# Nanobody variants against a DUF1819 protein

The target is a DUF1819 domain-containing protein from Halanaerobiales.

Target sequence: MKGFDRPLKPEWVYEMIQRLEVGDKLSEHKEELDEVLKELTGKTGKRKVRTVIGRYFLKDLDKPRQRSVQDSLIFRLIKEQQLDEVKPVMLFNLLVKAPILQYFSEQLFNLYERQQEINAAFLRKKAYQRIGERDIARRSLRNFLSTLTDFGILQQQDRKIFIWNKRLIVNEENFINFLKLYSKFYLKSPQISLNDLPEYLLFYFDLPNVREIAQKYNNVHWDYTRRLQAAIVTLY

Starting nanobody, numbered sequentially rather than by an antibody scheme: QLQLVESGGGLVQAGGSLRLSCTASGSTYNIGWFRQGPGKEREFVAVISRFWDNPYYVDSVKGRFTISRDNAKNTLYLQMNSLKSEDTAVYYCAAVTESAVLFDYWGKGTRVTVSS

Predicted structure:
């Protein structure tokens, strides 16, 4: 399981993408991108953040040696939308692309209710049991909690205690984009069983009515089939 | 503003074939064909998307119609084989742009008449 090596701020991702175009070579834009990261003091720290943002927002996951900005759904959405509107999609894009963040999200859902405080030391202990690499587990959990805090999902109360913020509102347009990202990067299949969406999404997001969206956009974005208990969309 | 222009309609005998084209003035994400027969409501025929590139067809045309696109030319095609009189309609090209949620862009249509 690949670790999550640096925390991300949505502002960093958003501002970097405003400075880039499809086809740009990231090595030719280092100075511009490092200006976005000016609150970081070291060149190594800036380079590592650029690498993480590049991996999840700018490059094809299947082509790790790619050096240029890919024409992708997430890149276009961030170019076109305001930060507050696209922020939930940015977070979900990370979740579907990073199995370690999916694991931590499942642990939050399984271990806590939304009115409970989150204890990072307890979560770290659980992560050691699953991940097997203590340094990777510790850094990745810290970066995950910091990233959720910067996206507005959590508030940090002290070094080890986090509490839940209000859920991020997801409009209809961006819920369609949630389903696109989920199908492409999580399922790797155009077919989604709507009953099988990850339940931890309800901890992070205020989602529109899933069945109403499936019906409304039938024959626009997908073919929607309902049989007994199954509700399936097959994306085009 | 995106423009869609259909061509290739005409008169054809039952069992025959016809190929429709739709040229877009810009990039599209979902693009497809709808049709409106005499005295009927407009109905979905076929769609293709840049996302999965997964063509989808209404049941009545499966196996007979093939949708395809040439992204370099911004052109959508509908190959219609084994035509039936029920396929007589005005065929419309329609598109969803990259961030749009509905088919907001429509061509003026091209008429297909299938005679006995």
């Amino acid at each position: 399981m690949k670790g999550f090596d640096r925390p991300l701020k949505p502002e960093w991702v958003y501002e970097m993408i405003q400075r880039l175009e499809v086809g740009d070579k990231l090595s030719e834009h280092k100075e511009e991108l490092d200006e976005v990261l000016k609150e970081l003091t070291g060149k190594t720290g800036k380079r590592k953040v650029r690498t993480v943002i590049g991996r999840y927002f700018l490059k094809d996951l299947d082509k790790p040696r790619q050096r240029s900005v890919q024409d992708s759904l997430i890149f276009r959405l961030i170019k076109e939308q305001q930060l507050d509107e696209v922020k939930p999609v940015m977070l979900f894009n990370l979740l579907v692309k990073a199995p370690i963040l999916q694991y931590f999200s499942e642990q939050l859902f399984n271990l806590y209710e939304r009115q409970q405080e989150i204890n990072a030391a307890f979560l770290r202990k659980k992560a050691y049991q699953r991940i097997g690499e203590r340094d990777i587990a510790r850094r990745s959990l810290r970066n995950f909690l910091s990233t959720l805090t910067d996206f507005g999902i959590l508030q940090q109360q002290d070094r080890k205690i986090f509490i839940w913020n209000k859920r991020l509102i997801v409009n209809e347009e961006n819920f369609i984009n949630f389903l696109k990202l989920y199908s492409k990067f999580y399922l790797k299949s155009p077919q989604i069983s709507l009953n099988d969406l990850p339940e931890y999404l309800l901890f992070y997001f205020d989602l529109p009515n899933v069945r109403e969206i499936a019906q409304k956009y039938n024959n626009v974005h997908w073919d929607y089939t309902r049989r007994l208990q199954a509700a399936i969309v097959t994306l085009y | 503003q995106l423009q869609l222009v259909e061509s290739g309609g005409g008169l054809v005998q039952a069992g025959g074939s016809l190929r429709l084209s739709c040229t877009a003035s810009g990039s599209t994400y979902n693009i497809g064909w709808f049709r409106q027969g005499p005295g009927k409501e407009r109905e979905f025929v076929a769609v293709i998307s840049r996302f999965w590139d997964n063509p989808y067809y209404v049941d009545s045309v499966k196996g007979r119609f093939t949708i395809s696109r040439d992204n370099a030319k911004n052109t959508l095609y509908l190959q219609m084989n084994s035509l039936k009189s029920e396929d007589t309609a005005v065929y419309y090209c329609a598109a969803v742009t990259e961030s749009a949620v509905l088919f907001d862009y429509w061509g003026k249509g091209t008429r297909v008449t299938v005679s006995s």

All structures and binding effects described here are computed, not measured.

Mutant 1. Trp52Tyr changes a binder residue that lies against the target's Ser183, Lys184, Lys188 to Pro190, Leu235 and Tyr236, hydrogen-bonding to Ser183 and pairing backbones with Tyr236. The variant's predicted engagement with the target fades. The tyrosine cannot be placed reliably, but its smaller ring probably covers less of this broad patch. The starting sequence remains the best design so far.

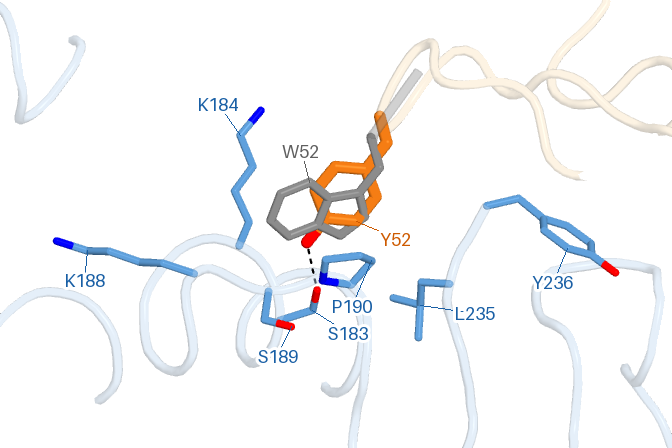
Trp52Tyr, with the old side chain in gray, the new one in orange, and target residues including Ser183, Pro190 and Tyr236 in blue. These views use one predicted model apiece and draw its polar contacts as dashes; the text counts only contacts that most of the models share.

Mutant 2. Asp53Ser/Phe103Leu replaces an aspartate that grazes target Tyr236 and a phenylalanine that rests on target Val220. The pair leaves the nanobody a weaker predicted binder. No dependable model of the complex emerges. Losing the ring against Val220 is a plausible cause, though the two mutations are not separated here.

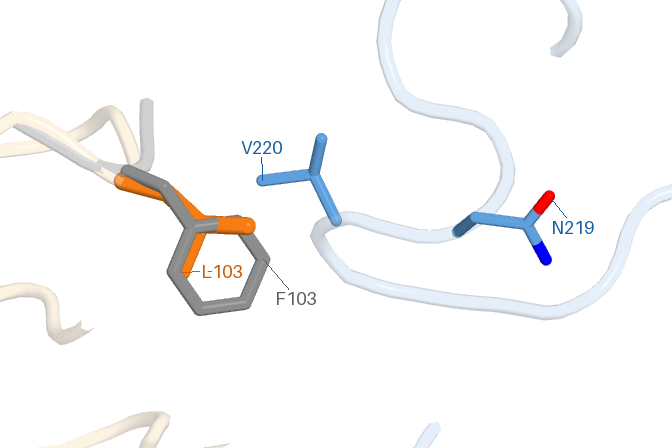
Phe103Leu, overlaid on the earlier design's pose, beside target Asn219 and Val220.

Mutant 3. Asn30Met/Ser99Lys alters an asparagine that hydrogen-bonds to the backbone of target Val220 and a serine just within reach of target Glu80. With these mutations, computed binding appears diminished. The new contacts are uncertain. Methionine cannot donate a side-chain hydrogen bond, which may cost more than a lysine near Glu80 could repay.

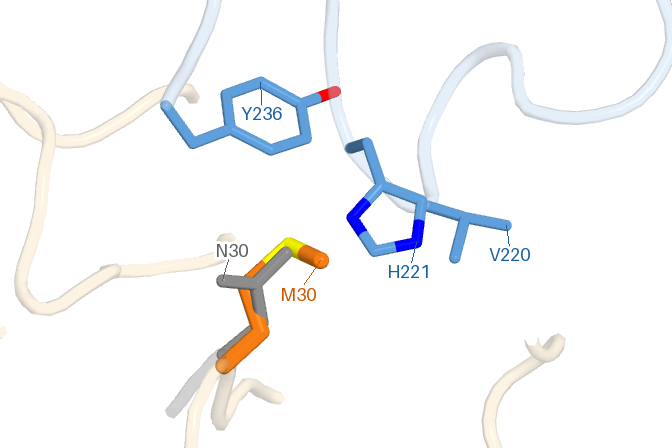
Asn30Met, overlaid on the earlier pose, with target Val220, His221 and Tyr236.

Mutant 4. Tyr56Ile/Val96Phe changes a tyrosine that hydrogen-bonds to target Asp223 and leans on target Tyr236, plus a valine that brushes target Val220 and His221. Engagement is expected to fade. The binding geometry is unresolved, but isoleucine has neither the ring nor the hydroxyl for the tyrosine's contacts, and the larger residue at 96 may crowd its surroundings.

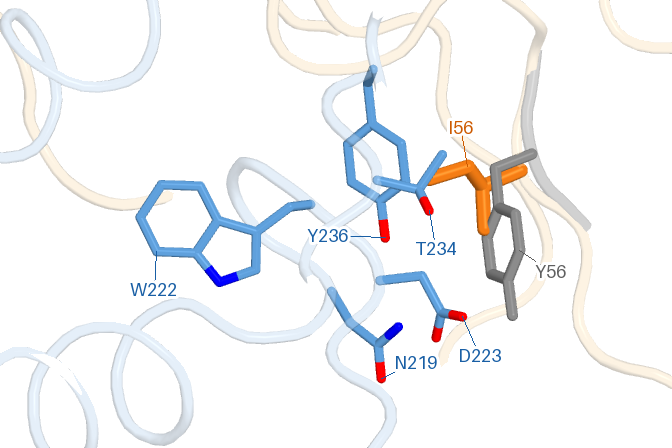
Tyr56Ile, superimposed on the earlier pose, near target Trp222, Asp223 and Tyr236.

Mutant 5. Phe103Val changes only the binder ring that sits on target Val220. It leaves the nanobody a weaker binder in the prediction. The valine's contacts cannot be read with confidence, but the result echoes mutant 2 and suggests that smaller aliphatic side chains cover this target loop less well than a ring.

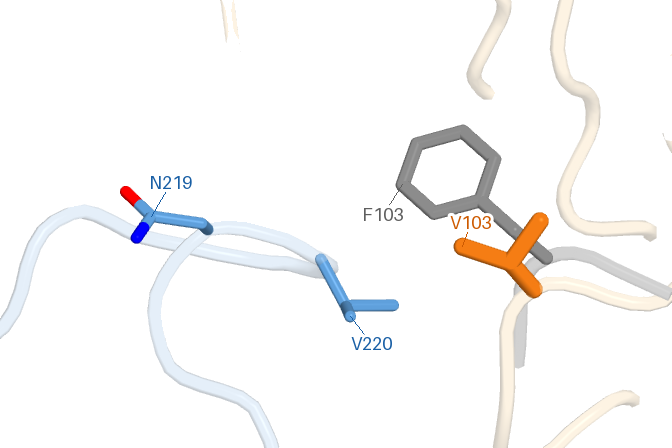
Phe103Val beside target Asn219 and Val220.

Mutant 6. Tyr29Ser/Val96Thr alters two binder residues in marginal contact: the tyrosine with target Leu73, Arg76 and Lys180, and the valine with target Val220 and His221. In their presence, modelled binding appears diminished. There is no trustworthy pose, and such light original contacts do not explain the loss. Either residue might help shape the binder's own loops.

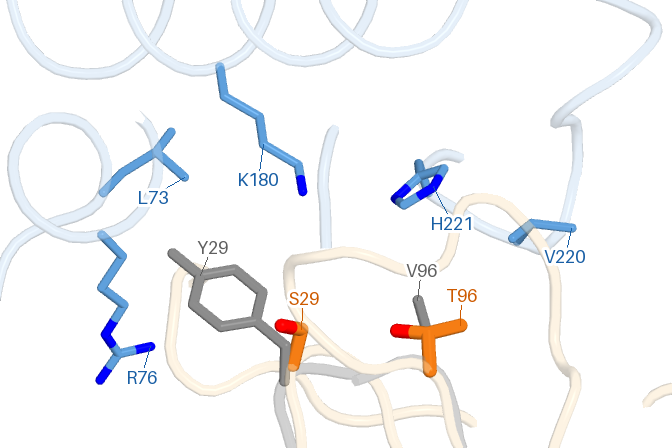
Tyr29Ser/Val96Thr, overlaid on the earlier pose, with target Leu73, Arg76, Lys180, Val220 and His221.

Mutant 7. Glu98Trp replaces a glutamate that forms a salt bridge with target Arg76 but also sits near the negatively charged target Glu80. Predicted engagement intensifies, and this becomes the best design so far. The tryptophan lies against Leu73 and Arg76 on a target helix. Burying nonpolar surface and removing the repulsion from Glu80 probably outweigh the lost salt bridge.

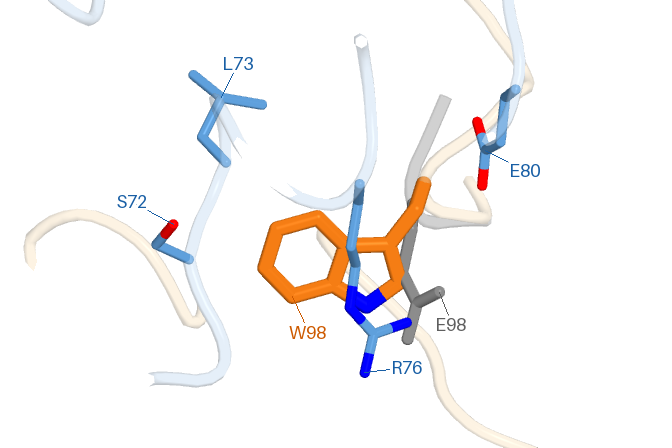
Glu98Trp with target Ser72, Leu73, Arg76 and Glu80.

Mutant 8. Phe51Trp/Phe103Tyr changes two binder rings. Phe51 contacts target Leu73, Lys180 and Lys184, with its backbone hydrogen-bonded to Lys184, while Phe103 covers target Val220. The pair makes the nanobody a stronger predicted binder and is carried forward with Trp98. Both new residues keep the old contacts. Trp51 also reaches target Phe185 and hydrogen-bonds to the Lys180 backbone, while Tyr103 bonds to the backbone of target Asn219. Adding hydrogen-bond donors without giving up packing probably helps, though either mutation could be responsible.

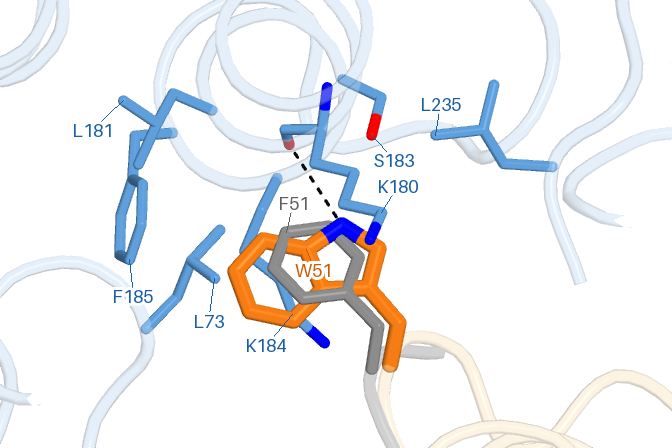
Phe51Trp among target residues including Leu73, Lys180, Lys184 and Phe185.

Mutant 9. Trp51Arg replaces the ring now lying against target Leu73, Lys180, Lys184 and Phe185. With arginine there, computed binding appears greatly diminished. No reliable arrangement is found. A likely reason is that the mutation removes nonpolar packing while bringing a positive charge close to the target's lysines.

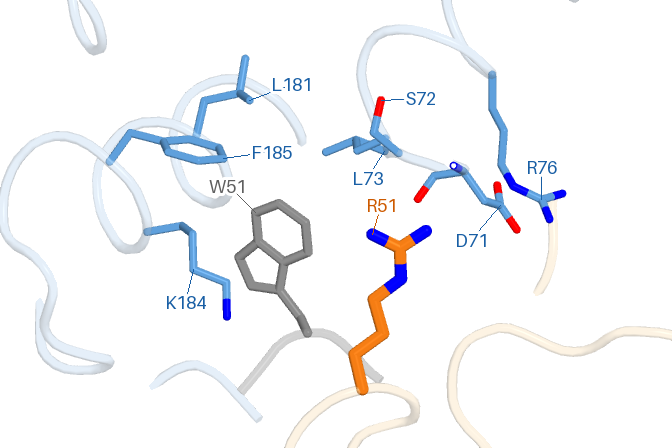
Trp51Arg, superimposed on the earlier pose, near target Leu73, Arg76, Lys184 and Phe185.

Mutant 10. Trp51Tyr/Asn54Trp changes that same tryptophan along with an asparagine that hydrogen-bonds to the backbone of target Leu235 and touches target Tyr236. The variant's predicted engagement fades sharply. Neither new side chain can be located confidently. Tryptophan may be too bulky for position 54, but the change at 51 could contribute too.

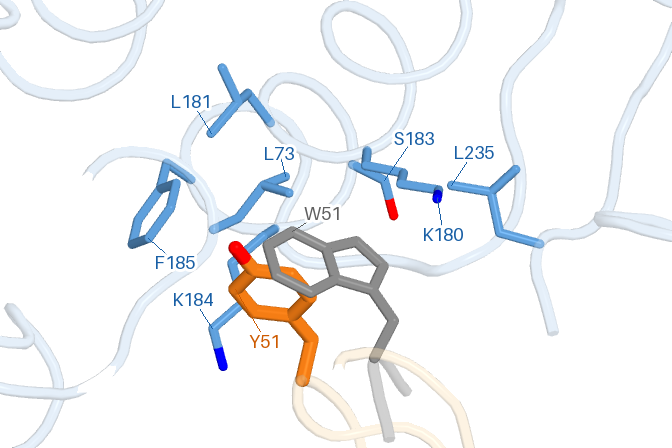
Trp51Tyr with target residues including Leu73, Lys180, Lys184 and Phe185.

Mutant 11. Asn54Ile changes only the asparagine beside target Leu235 and Tyr236. It leaves the nanobody a much weaker predicted binder. The complex is too uncertain to inspect. Isoleucine is similar in size but branched and nonpolar, so it may both forfeit the hydrogen bond and strain the binder's loop.

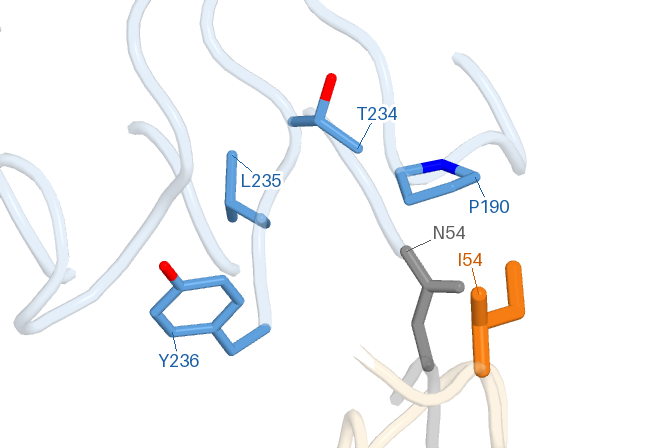
Asn54Ile with target Pro190, Thr234, Leu235 and Tyr236.

Mutant 12. Asn54Arg/Trp98Leu replaces the asparagine bonded to target Leu235 and the tryptophan on target Leu73 and Arg76. In the presence of this pair, modelled binding appears diminished. Arg54 only skims target Pro190, Thr234 and Leu235, while Leu98 keeps the tryptophan's partners. The loss may reflect the missing hydrogen bond and packing at 54, the smaller surface at 98, or both.

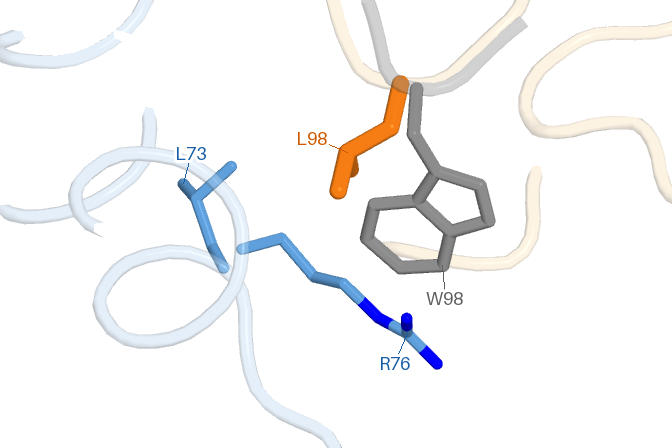
Trp98Leu against target Leu73 and Arg76.

Mutant 13. Trp51Leu/Ala100Gly changes the tryptophan on target Leu73, Lys180, Lys184 and Phe185, and an alanine with no consistent target contact. Predicted engagement intensifies greatly, making this the best design so far. Leu51 fits against target Lys180, Lys184 and Leu235 and keeps its backbone bond to Lys184, but gives up Leu73, Phe185 and the hydrogen bond to Lys180. Gly100 merely brushes target His221, yet binder Trp98 now also reaches target Asp71 and Ser72, and binder Ser99 hydrogen-bonds to target Glu80. Glycine's flexibility, or the room freed at 51, may let this binder loop settle more closely.

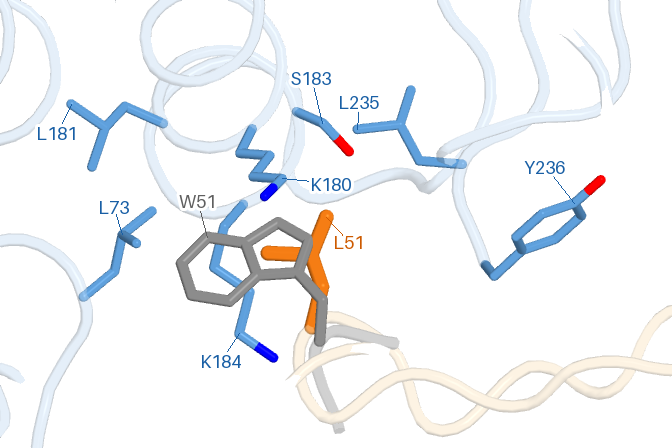
Trp51Leu among target residues including Leu73, Lys180, Lys184 and Leu235.

Mutant 14. Asp53Tyr/Ser99Tyr replaces the aspartate at the edge of target Tyr236 and the serine bonded to target Glu80. The pair leaves the nanobody a far weaker predicted binder. Tyr53 still only grazes Tyr236, and Tyr99 rests on Glu80 without the hydrogen bond. Binder Tyr103 also loses its bond to target Asn219. Binder Tyr29 gains contact with target Leu73, and binder Arg50 a salt bridge with target Asp71, so the added bulk may shift the nanobody into a poorer overall fit.

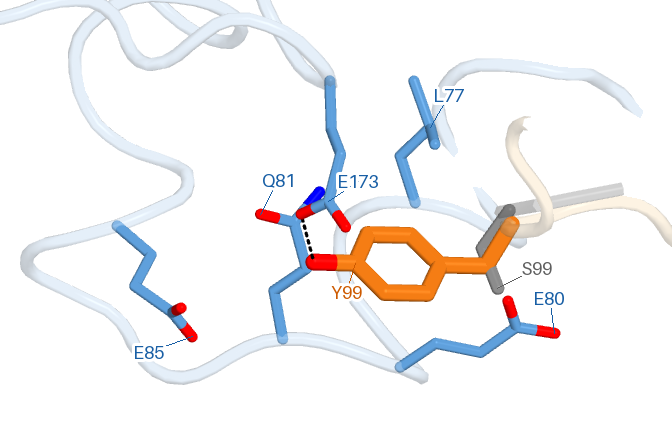
Ser99Tyr near target residues including Leu77, Glu80 and Gln81.

Mutant 15. Asn30Asp/Trp98Phe changes the asparagine bonded to the backbone of target Val220 and the tryptophan spanning target Asp71, Ser72, Leu73 and Arg76. With both present, computed binding appears greatly diminished. Asp30 trades its old bond for a salt bridge with target Lys180 and a hydrogen bond to target His221, while Phe98 keeps only Leu73 and Arg76. Binder Trp52 loses target Leu235 and its backbone pairing with Tyr236, and binder Leu102 leaves target Tyr217. These losses probably outweigh the new contacts, including others gained by binder Tyr29, Arg50 and Ser99.

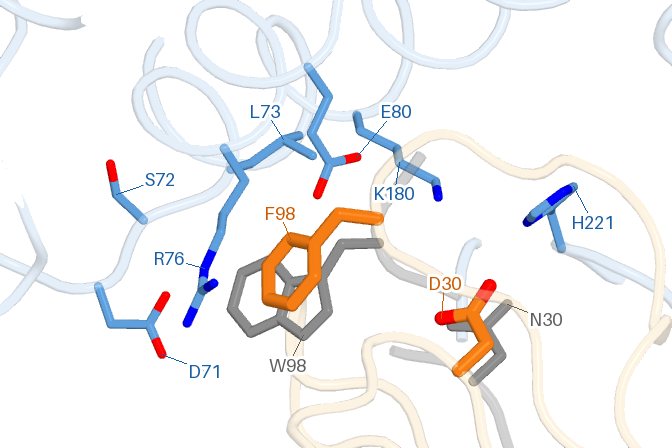
Asn30Asp/Trp98Phe with target residues including Leu73, Arg76, Lys180 and His221.

Mutant 16. Tyr29Leu/Val101Arg alters a tyrosine now resting on target Lys180 and a valine that sits against target Glu173, Ile176 and Tyr217, its backbone bonded to target His221. Engagement is predicted to fade. Both replacements keep those contacts, and Arg101 adds a salt bridge with target Glu172 and a hydrogen bond to Tyr217. However, it also approaches the positive target Lys216, and binder Trp98 loses target Asp71 and Ser72. Repulsion or a shifted loop may be the cost, though Leu29 could share the responsibility.

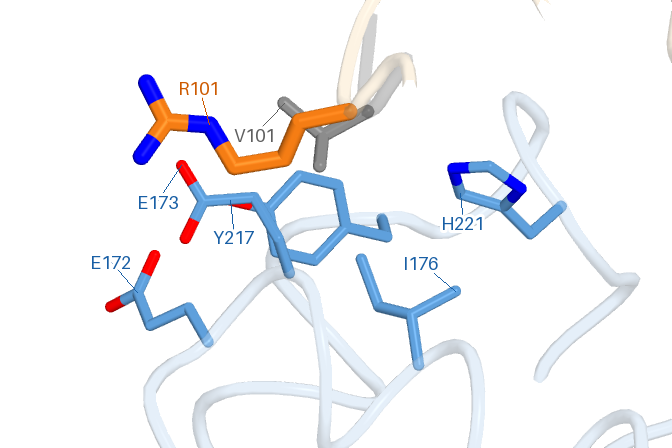
Val101Arg with target Glu172, Glu173, Ile176, Tyr217 and His221.

Mutant 17. Tyr103Thr replaces the ring that covers target Val220 and hydrogen-bonds to the backbone of target Asn219. It leaves the nanobody a much weaker binder in the prediction. No credible pose shows the new contacts. Threonine keeps a hydroxyl but is probably too short to do either job, in line with the leucine and valine mutants at this position.

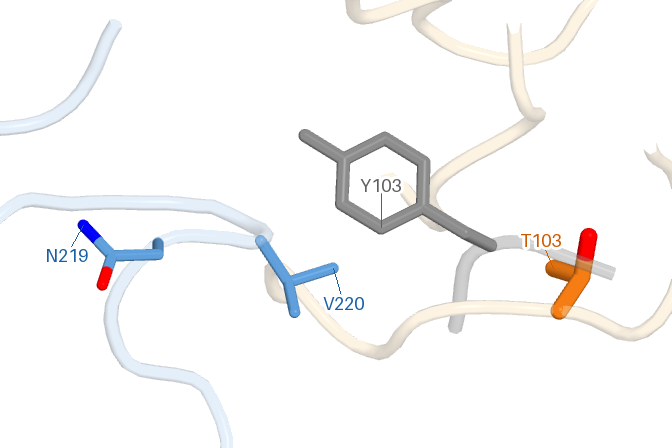
Tyr103Thr, overlaid on the earlier pose, beside target Asn219 and Val220.

The best design overall is mutant 13, which carries Phe51Leu/Glu98Trp/Ala100Gly/Phe103Tyr relative to the start. It is predicted to bind far better than the starting nanobody, with moderate confidence in the modelled interface.

Final sequence: QLQLVESGGGLVQAGGSLRLSCTASGSTYNIGWFRQGPGKEREFVAVISRLWDNPYYVDSVKGRFTISRDNAKNTLYLQMNSLKSEDTAVYYCAAVTWSGVLYDYWGKGTRVTVSS

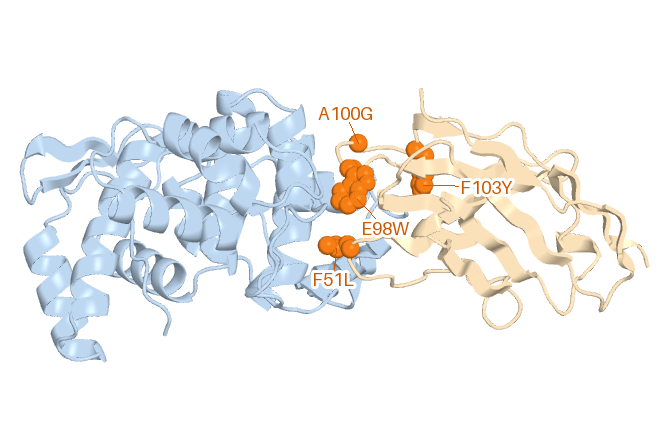
The whole final complex, with the target in pale blue, the binder in pale orange, and side chains that differ from the start as orange spheres.

For this target, the predictions favor aromatic side chains at binder positions 52, 98 and 103, each supported by a single mutation. Tryptophan at 52 spans the target patch around Ser183, Pro190 and Tyr236, tryptophan at 98 covers target Leu73 and Arg76, and tyrosine at 103 meets target Asn219 and Val220. Position 51 suits a nonpolar side chain against the carbon stems of target Lys180 and Lys184, with leucine faring best in combination with Gly100.

The predictions also favor keeping binder Asn54 beside target Tyr236. Paired mutations give less direct support for keeping the hydrogen-bonding side chains of binder Asn30, Tyr56 and Ser99, and the compact Val101 against target Ile176 and Tyr217. They argue against shrinking the rings at 52 and 103, placing arginine at 51 or isoleucine at 54, and accepting a new salt bridge at the expense of the surrounding fit.